Designing an antibody against a methyltransferase DNA-binding domain

The target is a Microgenomates group protein containing a methylated-DNA-[protein]-cysteine S-methyltransferase DNA-binding domain. Its site combines helices and loops, and the binder is an antibody Fv.

Target sequence: MTNQKLKLFDRVYETVKKIPEGKVMTYGQIAEILGTHDARKVGWAMHGNKDPRIPCHRVVNRKGAVAVNYAFGGGWKEQKMRLLSEGVKFKDEMHVDLKKYLWQIR

Starting design: VH: QITLKESGPTLVKPTQTLTLTCTFSGFSLDTDDLGMSWIRQPPGKALEWLASIDSDGYGFNNPSLKSRLTVTKDTSKNQVVLTMTNMDPVDTATYYCARFYDDVTFYYYFDIWGQGTLVTVSS VL: DIQMTQSPSSLSTSVGDRVTITCRASQDIFGYLAWYQQKPGKAPKLLIYAASILESGVASRFSGSGSGTDFTFTISSLQPEDVATYFCQQAGDYYDTFGQGTKLEIK

Predicted structure:
Amino acid sequence: MTNQKLKLFDRVYETVKKIPEGKVMTYGQIAEILGTHDARKVGWAMHGNKDPRIPCHRVVNRKGAVAVNYAFGGGWKEQKMRLLSEGVKFKDEMHVDLKKYLWQIR
Amino acid sequence: QITLKESGPTLVKPTQTLTLTCTFSGFSLDTDDLGMSWIRQPPGKALEWLASIDSDGYGFNNPSLKSRLTVTKDTSKNQVVLTMTNMDPVDTATYYCARFYDDVTFYYYFDIWGQGTLVTVSS
Amino acid sequence: DIQMTQSPSSLSTSVGDRVTITCRASQDIFGYLAWYQQKPGKAPKLLIYAASILESGVASRFSGSGSGTDFTFTISSLQPEDVATYFCQQAGDYYDTFGQGTKLEIK
Repeated sequence: MTNQKLKLFDRVYETVKKIPEGKVMTYGQIAEILGTHDARKVGWAMHGNKDPRIPCHRVVNRKGAVAVNYAFGGGWKEQKMRLLSEGVKFKDEMHVDLKKYLWQIR
Repeated sequence: QITLKESGPTLVKPTQTLTLTCTFSGFSLDTDDLGMSWIRQPPGKALEWLASIDSDGYGFNNPSLKSRLTVTKDTSKNQVVLTMTNMDPVDTATYYCARFYDDVTFYYYFDIWGQGTLVTVSS
Repeated sequence: DIQMTQSPSSLSTSVGDRVTITCRASQDIFGYLAWYQQKPGKAPKLLIYAASILESGVASRFSGSGSGTDFTFTISSLQPEDVATYFCQQAGDYYDTFGQGTKLEIK
């Protein structure tokens, strides 16, 4: 992994830390903030994260879906449980209600 | 119910341009966060990824073939088209189109493949 | 580029045996690894994605494991219909790469 990829991952984690409890952001929002159109790089950073204090569970796809392969505790059900414990409600089995819970960094 | 089918010439002369069309049904590349890739397999050899077009229409080409490849999509016709210039006998292979989810949460692997079309390049 | 090294290149074993195939990535691919089955004259079929998640409709005797750079594909009890070539594929980069394949045969 190059030094540029490591710097990008650190910038992703700093952005994710700003997401308040009970709110979510999308991979695409984070990518845009970091000046990349490429949400895949944000996804690679999320799945490469080994620090449980970074609230990666607060990041969902552009439809509000939790990650099938969420890295901590074994997949999408763990991500969902963490979001539910923060008061985030789901509009179906895997999708957060983005109209209510999407957060914008100001 | 989901189908992908490659079509185009099966015999091409060296230096000619190959155009292959992938016609698909049962899903939308515009609304379902899906992309399409072209992958080839020379007889008896490994798969080689050629090019992709993502759900936003952004194209990615194999860097070893970059200047030879163009991928476009026409979602009104349910088609993805590969153009490959300056064909050579080493390009003889079965050419596949394959669908992928363009979504971080489902990864970028090929869940549905066309049956493939053998393209032979010879003089 | 991320290179995938798959082993063994071929394997001959008996019905009912456990089969193990490995792929090693040249760098961390964060679990973005898929396994495919390809029978002669047919297109590849996705078996496993995200290193360990079984695709819908795939038999439970197939499994995958691994993280980082080292990944394993297992058939718990080989069946006659499992005769095929098996490939790994990484998606930890835009430039997808495939393993060279493992040809599986029955003695």

The target's helices present K5, F9, Y27, A39, R40, K41, G43, W44, H47 and G48, while its loops supply M1, H37, D38, N61 to K63 and A65 to N69. Numbering runs sequentially along each chain, without an antibody scheme. Every structure and effect on binding here is computed, not measured. Each trial modifies the template, meaning the best design so far.

1. Heavy-chain Y108 rests against target R40. Does the Y108→Q variant lose affinity? Yes, predicted affinity is lost. No reliable pose emerges, but a flat ring plausibly supports the arginine better than a flexible amide does.

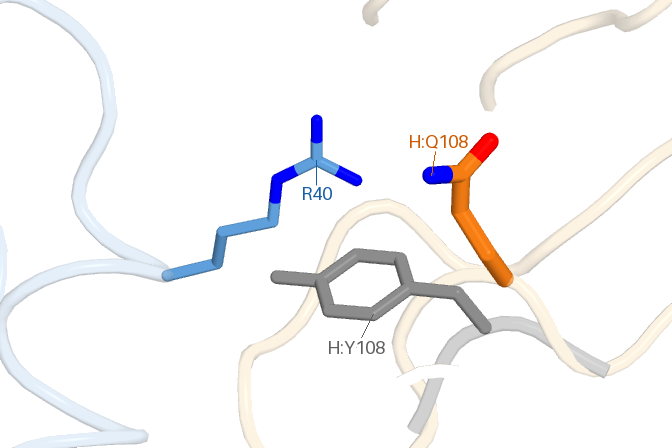
Heavy-chain Y108→Q beside target R40, with the old side chain gray, the new one orange and the target blue. In every panel, a dashed line is a polar contact in that particular model; the text goes by what most predictions agree on, which may be fewer bonds.

2. Heavy-chain Y107 touches and hydrogen-bonds to target N69. True or false: Y107→K binds less tightly than the template? True, it is predicted to bind less tightly. Its placement is uncertain, though positive charge may be unwelcome at this spot.

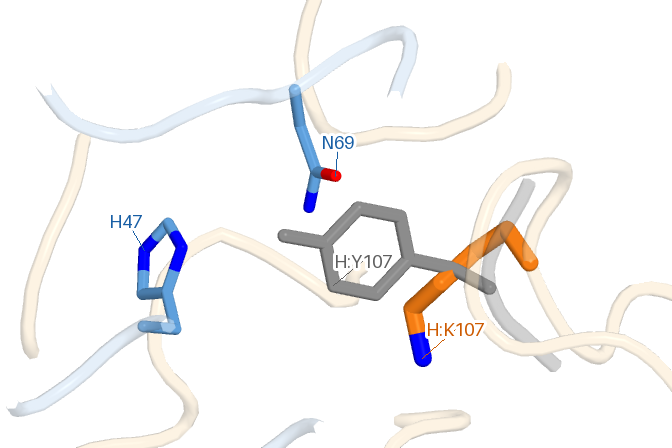
Heavy-chain Y107→K with target H47 and N69.

3. Light-chain F30 lies against target M1, W44, H47 and G48. What does F30→I do to binding? It reduces predicted binding. The new contacts cannot be assigned with confidence, but branched isoleucine probably covers this broad patch less well than a ring.

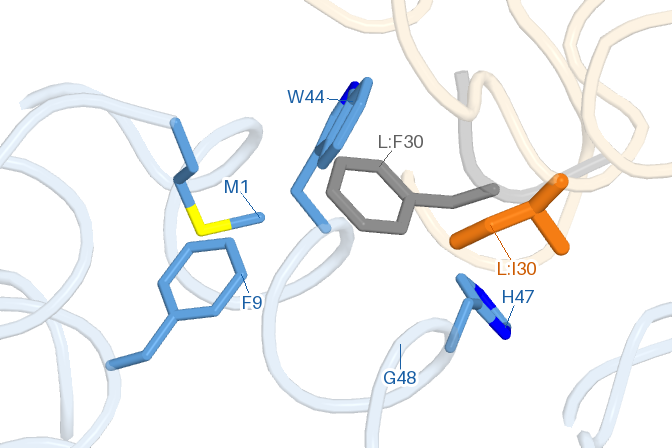
Light-chain F30→I with target M1, F9, W44, H47 and G48.

4. Heavy-chain F106 leans on target V68. Does F106→R bind less well than the template? No, it is predicted to bind better, and the change is kept. Heavy-chain R106 and V104 both gain backbone hydrogen bonds to target N69, so the benefit may come from how the loop settles more than from charge.

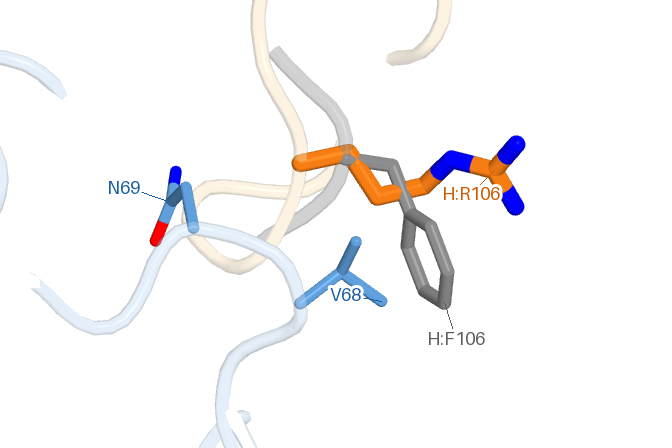
Heavy-chain F106→R with target V68 and N69.

5. Heavy-chain R106 bonds through its backbone to target N69, while heavy-chain Y109 has no lasting target contact. Does R106→K + Y109→G lose affinity? Yes, computed affinity falls. Neither new residue holds the target, heavy-chain V104 and T105 lose their bonds to N69, and heavy-chain Y108 leaves target R40. Either change could be unsettling the loop.

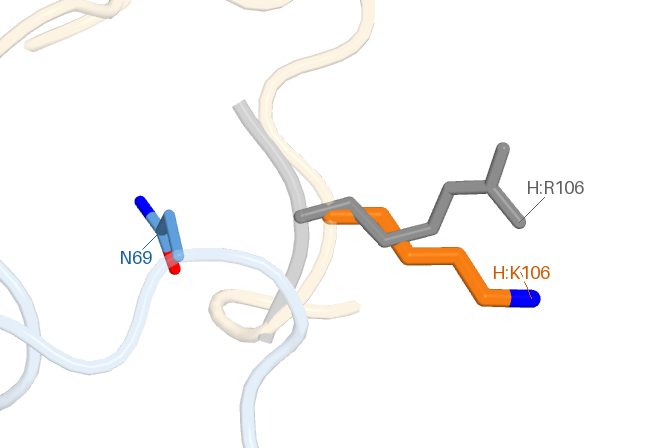
Heavy-chain R106→K with target N69.

6. Heavy-chain Y58 sits against target H37. True or false: Y58→H binds less tightly? False; predicted binding is roughly equal, and the template keeps tyrosine. Histidine makes the same contact, suggesting that either ring serves.

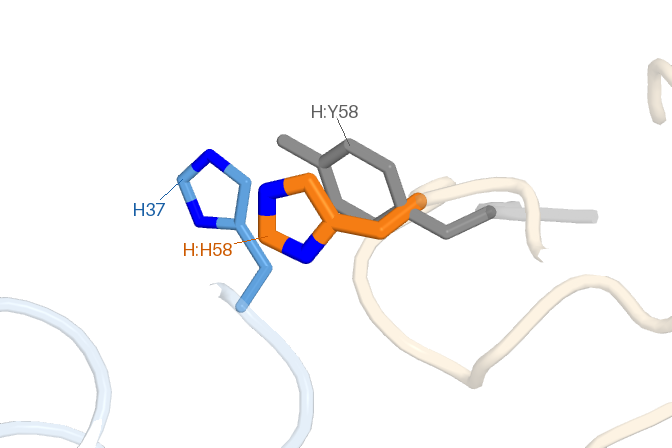
Heavy-chain Y58→H with target H37.

7. Heavy-chain S55 hydrogen-bonds to target R62. What follows from S55→G? Modelled binding is reduced. Glycine makes no stable contact, and a new backbone bond from light-chain A91 to target R40 apparently fails to make up for the missing hydroxyl.

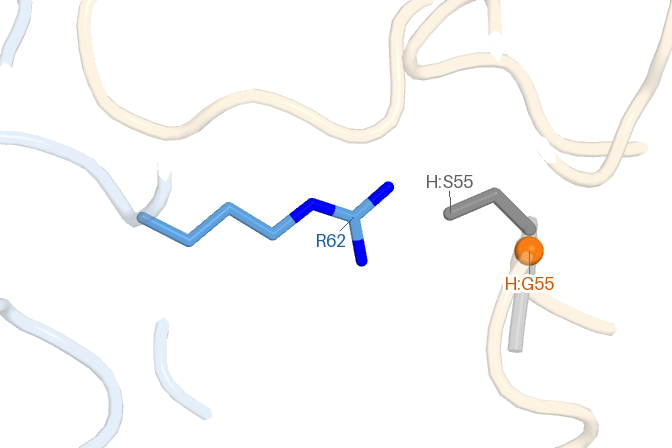
Heavy-chain S55→G with target R62.

8. Heavy-chain T105 nestles against target Y27, N61 and A67, and pairs backbone to backbone with V68 and N69. Does T105→L bind less well? Yes, less well, by prediction. Leucine keeps the packing and reaches target A65, but the pairing disappears, as do the bonds from heavy-chain V104 and R106 to N69. Its bulk may push the backbones apart.

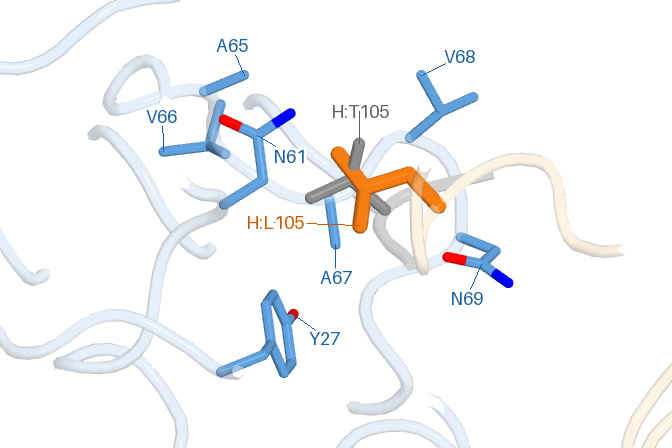
Heavy-chain T105→L with target Y27, N61 and A65 to N69.

9. Heavy-chain Y107 touches target N69; light-chain Y32 lies against target W44 and H47 and hydrogen-bonds to H47 and N69. Does heavy-chain Y107→R + light-chain Y32→R lose affinity? Yes, the predicted loss is large. No dependable pose results. Two added positive charges may suit this already basic site poorly, but their effects cannot be separated.

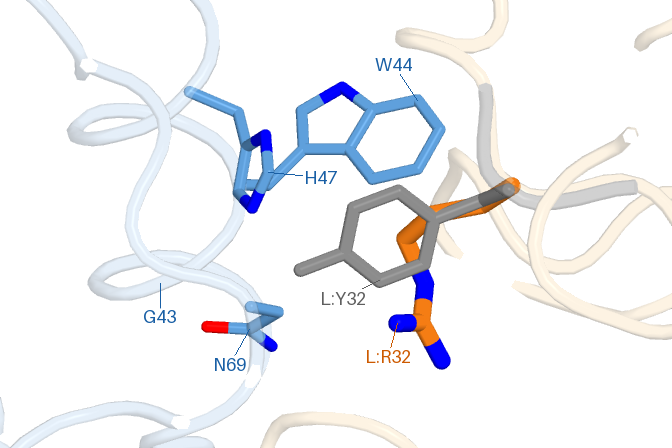
Light-chain Y32→R, laid onto the earlier design's pose, with target G43, W44, H47 and N69.

10. Heavy-chain F60 grazes target H37, and light-chain Y94 rests on target D38 and R40. True or false: heavy-chain F60→Y + light-chain Y94→D binds less tightly? False; it is predicted to bind more tightly, and both changes join the template. Y60 meets target D38, while D94 forms a salt bridge with target K41 despite the like charge of D38 nearby. At target W44, light-chain A91 gains a backbone bond and light-chain I29 loses contact. The salt bridge plausibly helps, though neither change is tested alone.

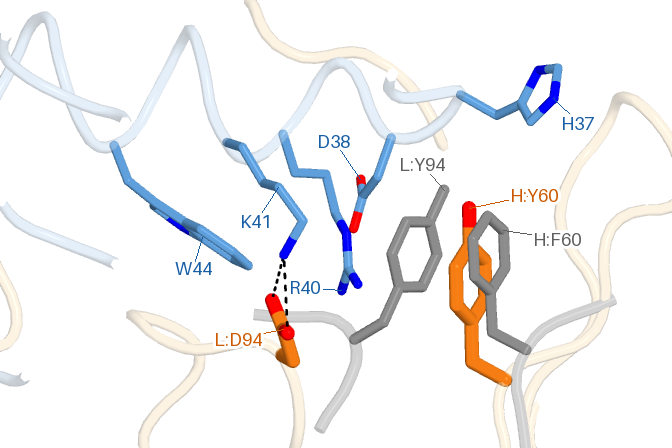
Heavy-chain F60→Y + light-chain Y94→D with target H37, D38, R40, K41 and W44.

11. Light-chain D93 forms a salt bridge with target K5. How does D93→Y affect binding? Predicted binding weakens. Tyrosine lies against target K5 and W44, and heavy-chain R106 loses its bond to target N69. Packing seems a poor substitute for the charge pair.

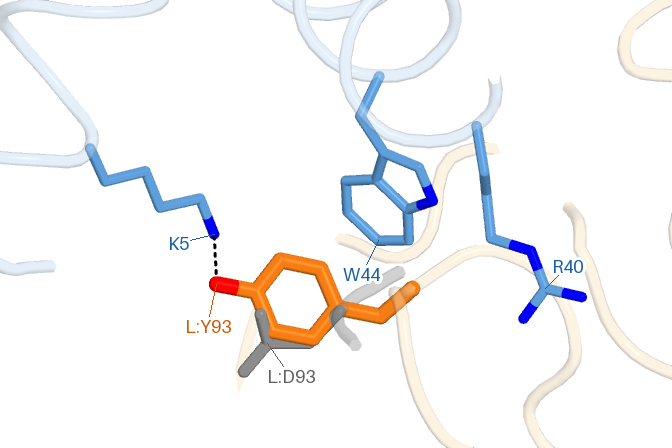
Light-chain D93→Y with target K5, R40 and W44.

12. Heavy-chain D33 makes salt bridges with target R62 and K63, and the backbone of light-chain A91 bonds to target W44. Does heavy-chain D33→W + light-chain A91→Y bind less well? Yes, far less well in the computation. Without a trustworthy pose, lost charge pairing and crowding by the larger rings are only possible explanations.

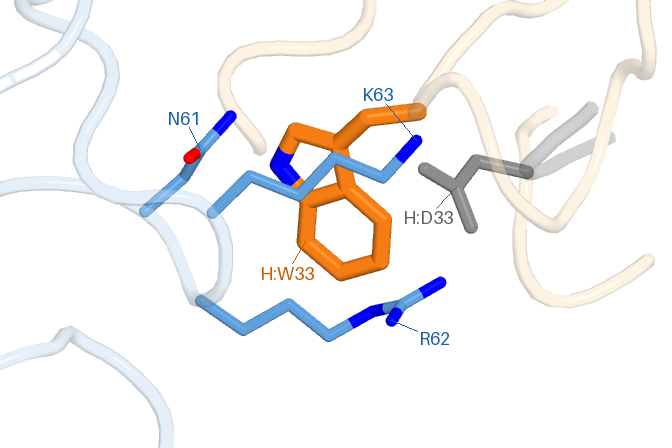
Heavy-chain D33→W with target N61, R62 and K63.

13. Heavy-chain T105 touches target N61 and A67 and pairs with the backbone of V68 and N69; light-chain G92 brushes target K5 and W44. Does heavy-chain T105→D + light-chain G92→S lose affinity? Yes, expected affinity drops. D105 touches A67 and bonds to the V68 backbone, and the S92 backbone bonds to K5. Despite other new contacts, heavy-chain residues 104 to 107 all let go of target N69, which may outweigh the gains.

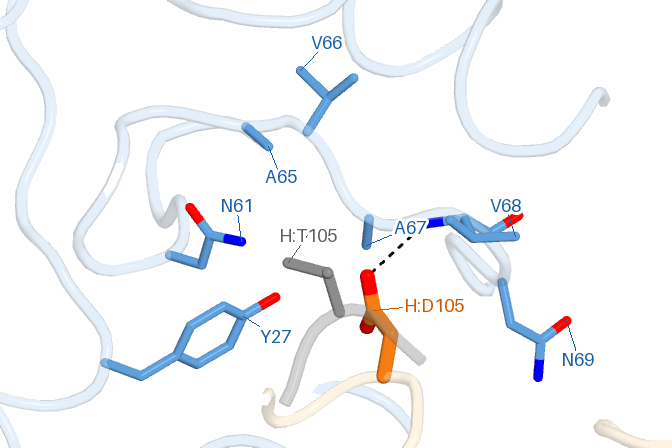
Heavy-chain T105→D with target Y27, N61 and A65 to N69.

14. Heavy-chain Y108 rests on target R40, and light-chain F30 covers target F9, W44, H47 and G48. True or false: heavy-chain Y108→R + light-chain F30→W binds less tightly? True, modelled binding is looser. Tryptophan keeps the patch and adds target M1, but R108 brings a like charge near R40, and heavy-chain V104 and T105 lose backbone bonds to the target. Repulsion is a likely contributor, though it is not isolated.

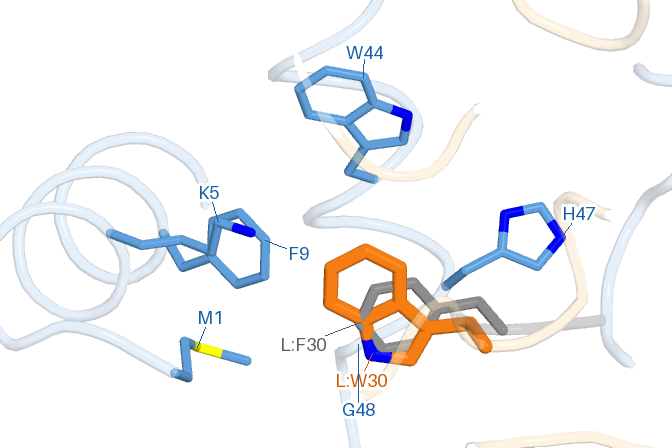
Light-chain F30→W with target M1, K5, F9, W44, H47 and G48.

15. Heavy-chain Y107 still leans on target N69. What is the consequence of Y107→G? Predicted binding is enhanced, and this becomes the template. Glycine hardly reaches N69, but light-chain Y32 now touches target G43 and bonds to its backbone, and the backbone of light-chain D94 bonds to target R40. Removing the side chain may let the light chain settle closer, in a way that long lysine would not.

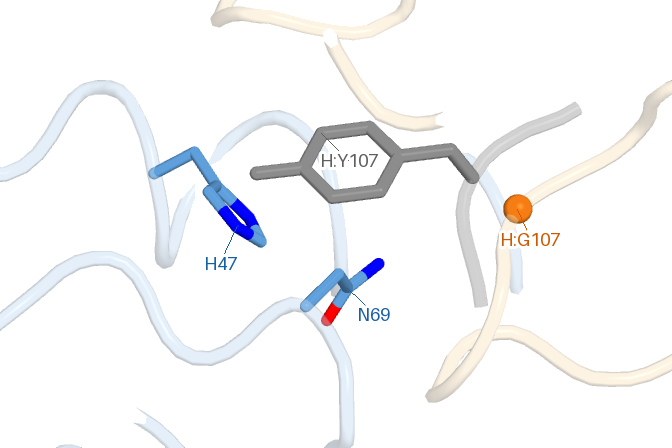
Heavy-chain Y107→G with target H47 and N69.

16. Light-chain G92 skims target K5 and W44, while light-chain D94, near target D38, bonds to R40 and pairs with K41. Does G92→P + D94→S bind less well? Yes, it is predicted to bind far less well. Proline only grazes R40 and W44, serine holds nothing steadily, and heavy-chain V104 and T105 lose their bonds to target N69. Both a stiffened backbone and the missing salt bridge could contribute.

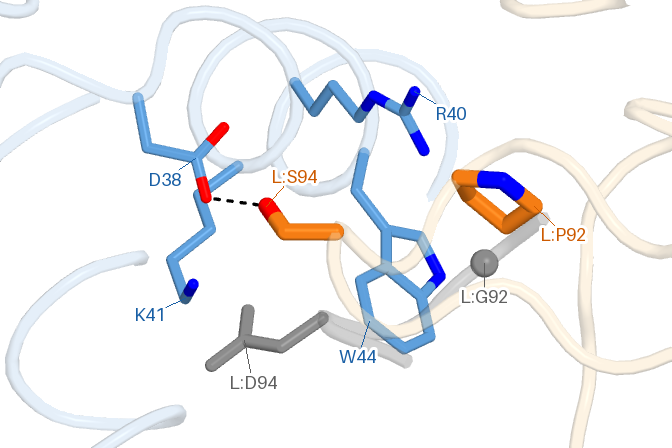
Light-chain G92→P + D94→S with target D38, R40, K41 and W44.

17. Light-chain G92 has only glancing contact with target K5 and W44. Does G92→R lose affinity? Yes, predicted affinity falls sharply. Arginine lies against W44 and some contacts form elsewhere, but heavy-chain V104 leaves target A39, and both it and T105 lose backbone bonds to target N69. A large side chain here seems to shift the fit across both chains.

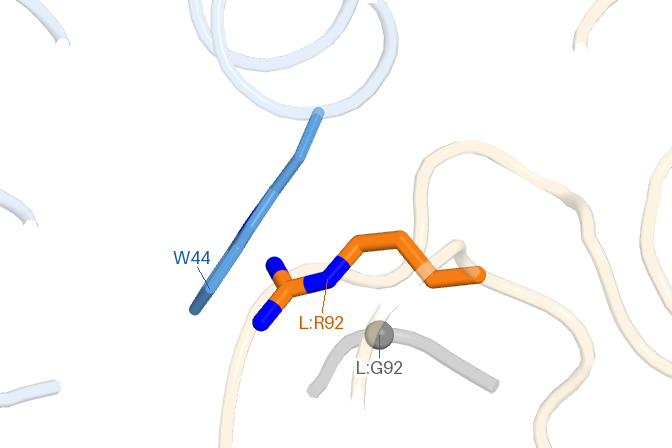
Light-chain G92→R with target W44.

18. Light-chain A91 bonds through its backbone to target W44, which neighbouring G92 brushes. True or false: A91→T + G92→R binds less tightly? True, computed binding is much weaker. T91 has no lasting contact, while R92 takes over the bond to W44 and rests against it. Heavy-chain T105 loses its bonds to target N69, and light-chain F30 leaves target M1. Since G92→R alone is similarly costly, arginine may account for much of the loss.

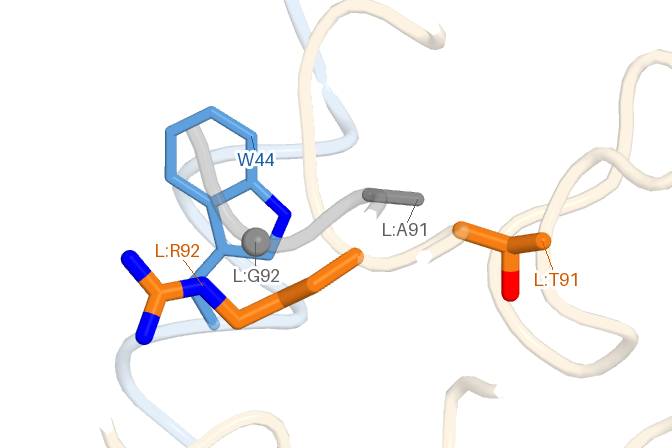
Light-chain A91→T + G92→R with target W44.

The best design comes from trial 15 and carries heavy-chain F60→Y + F106→R + Y107→G with light-chain Y94→D. It is predicted to bind far better than the start, with a confidently modelled interface.

Final design: VH: QITLKESGPTLVKPTQTLTLTCTFSGFSLDTDDLGMSWIRQPPGKALEWLASIDSDGYGYNNPSLKSRLTVTKDTSKNQVVLTMTNMDPVDTATYYCARFYDDVTRGYYFDIWGQGTLVTVSS VL: DIQMTQSPSSLSTSVGDRVTITCRASQDIFGYLAWYQQKPGKAPKLLIYAASILESGVASRFSGSGSGTDFTFTISSLQPEDVATYFCQQAGDDYDTFGQGTKLEIK

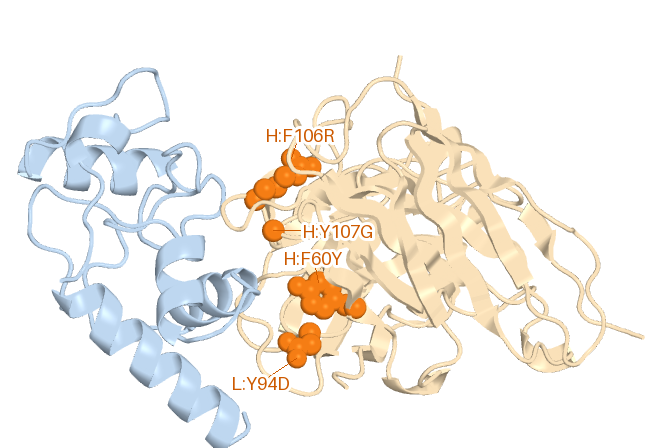
The final complex, with the target pale blue, the binder pale orange and side chains that differ from the start as orange spheres.

What does this target want from a binder? The predictions favor heavy-chain V104 and T105 packed by target Y27, with backbone bonds to the target loop at V68 and N69; many weaker variants lose some of these bonds. Alongside them, they favor arginine over phenylalanine at 106 and glycine at 107. Aromatic rings suit heavy-chain 108, against target R40, and light-chain 30 and 32, around target W44 and H47. Heavy-chain 58 accepts tyrosine or histidine.

The predictions also favor acids facing the target's basic residues: heavy-chain D33 and D56 at target K63 and R62, and light-chain D93 and D94 at target K5 and K41. They argue against removing the hydroxyl of heavy-chain S55, placing leucine at heavy-chain 105, adding positive charge at heavy-chain 107 and probably 108, or replacing light-chain G92, even when the replacement makes new contacts of its own.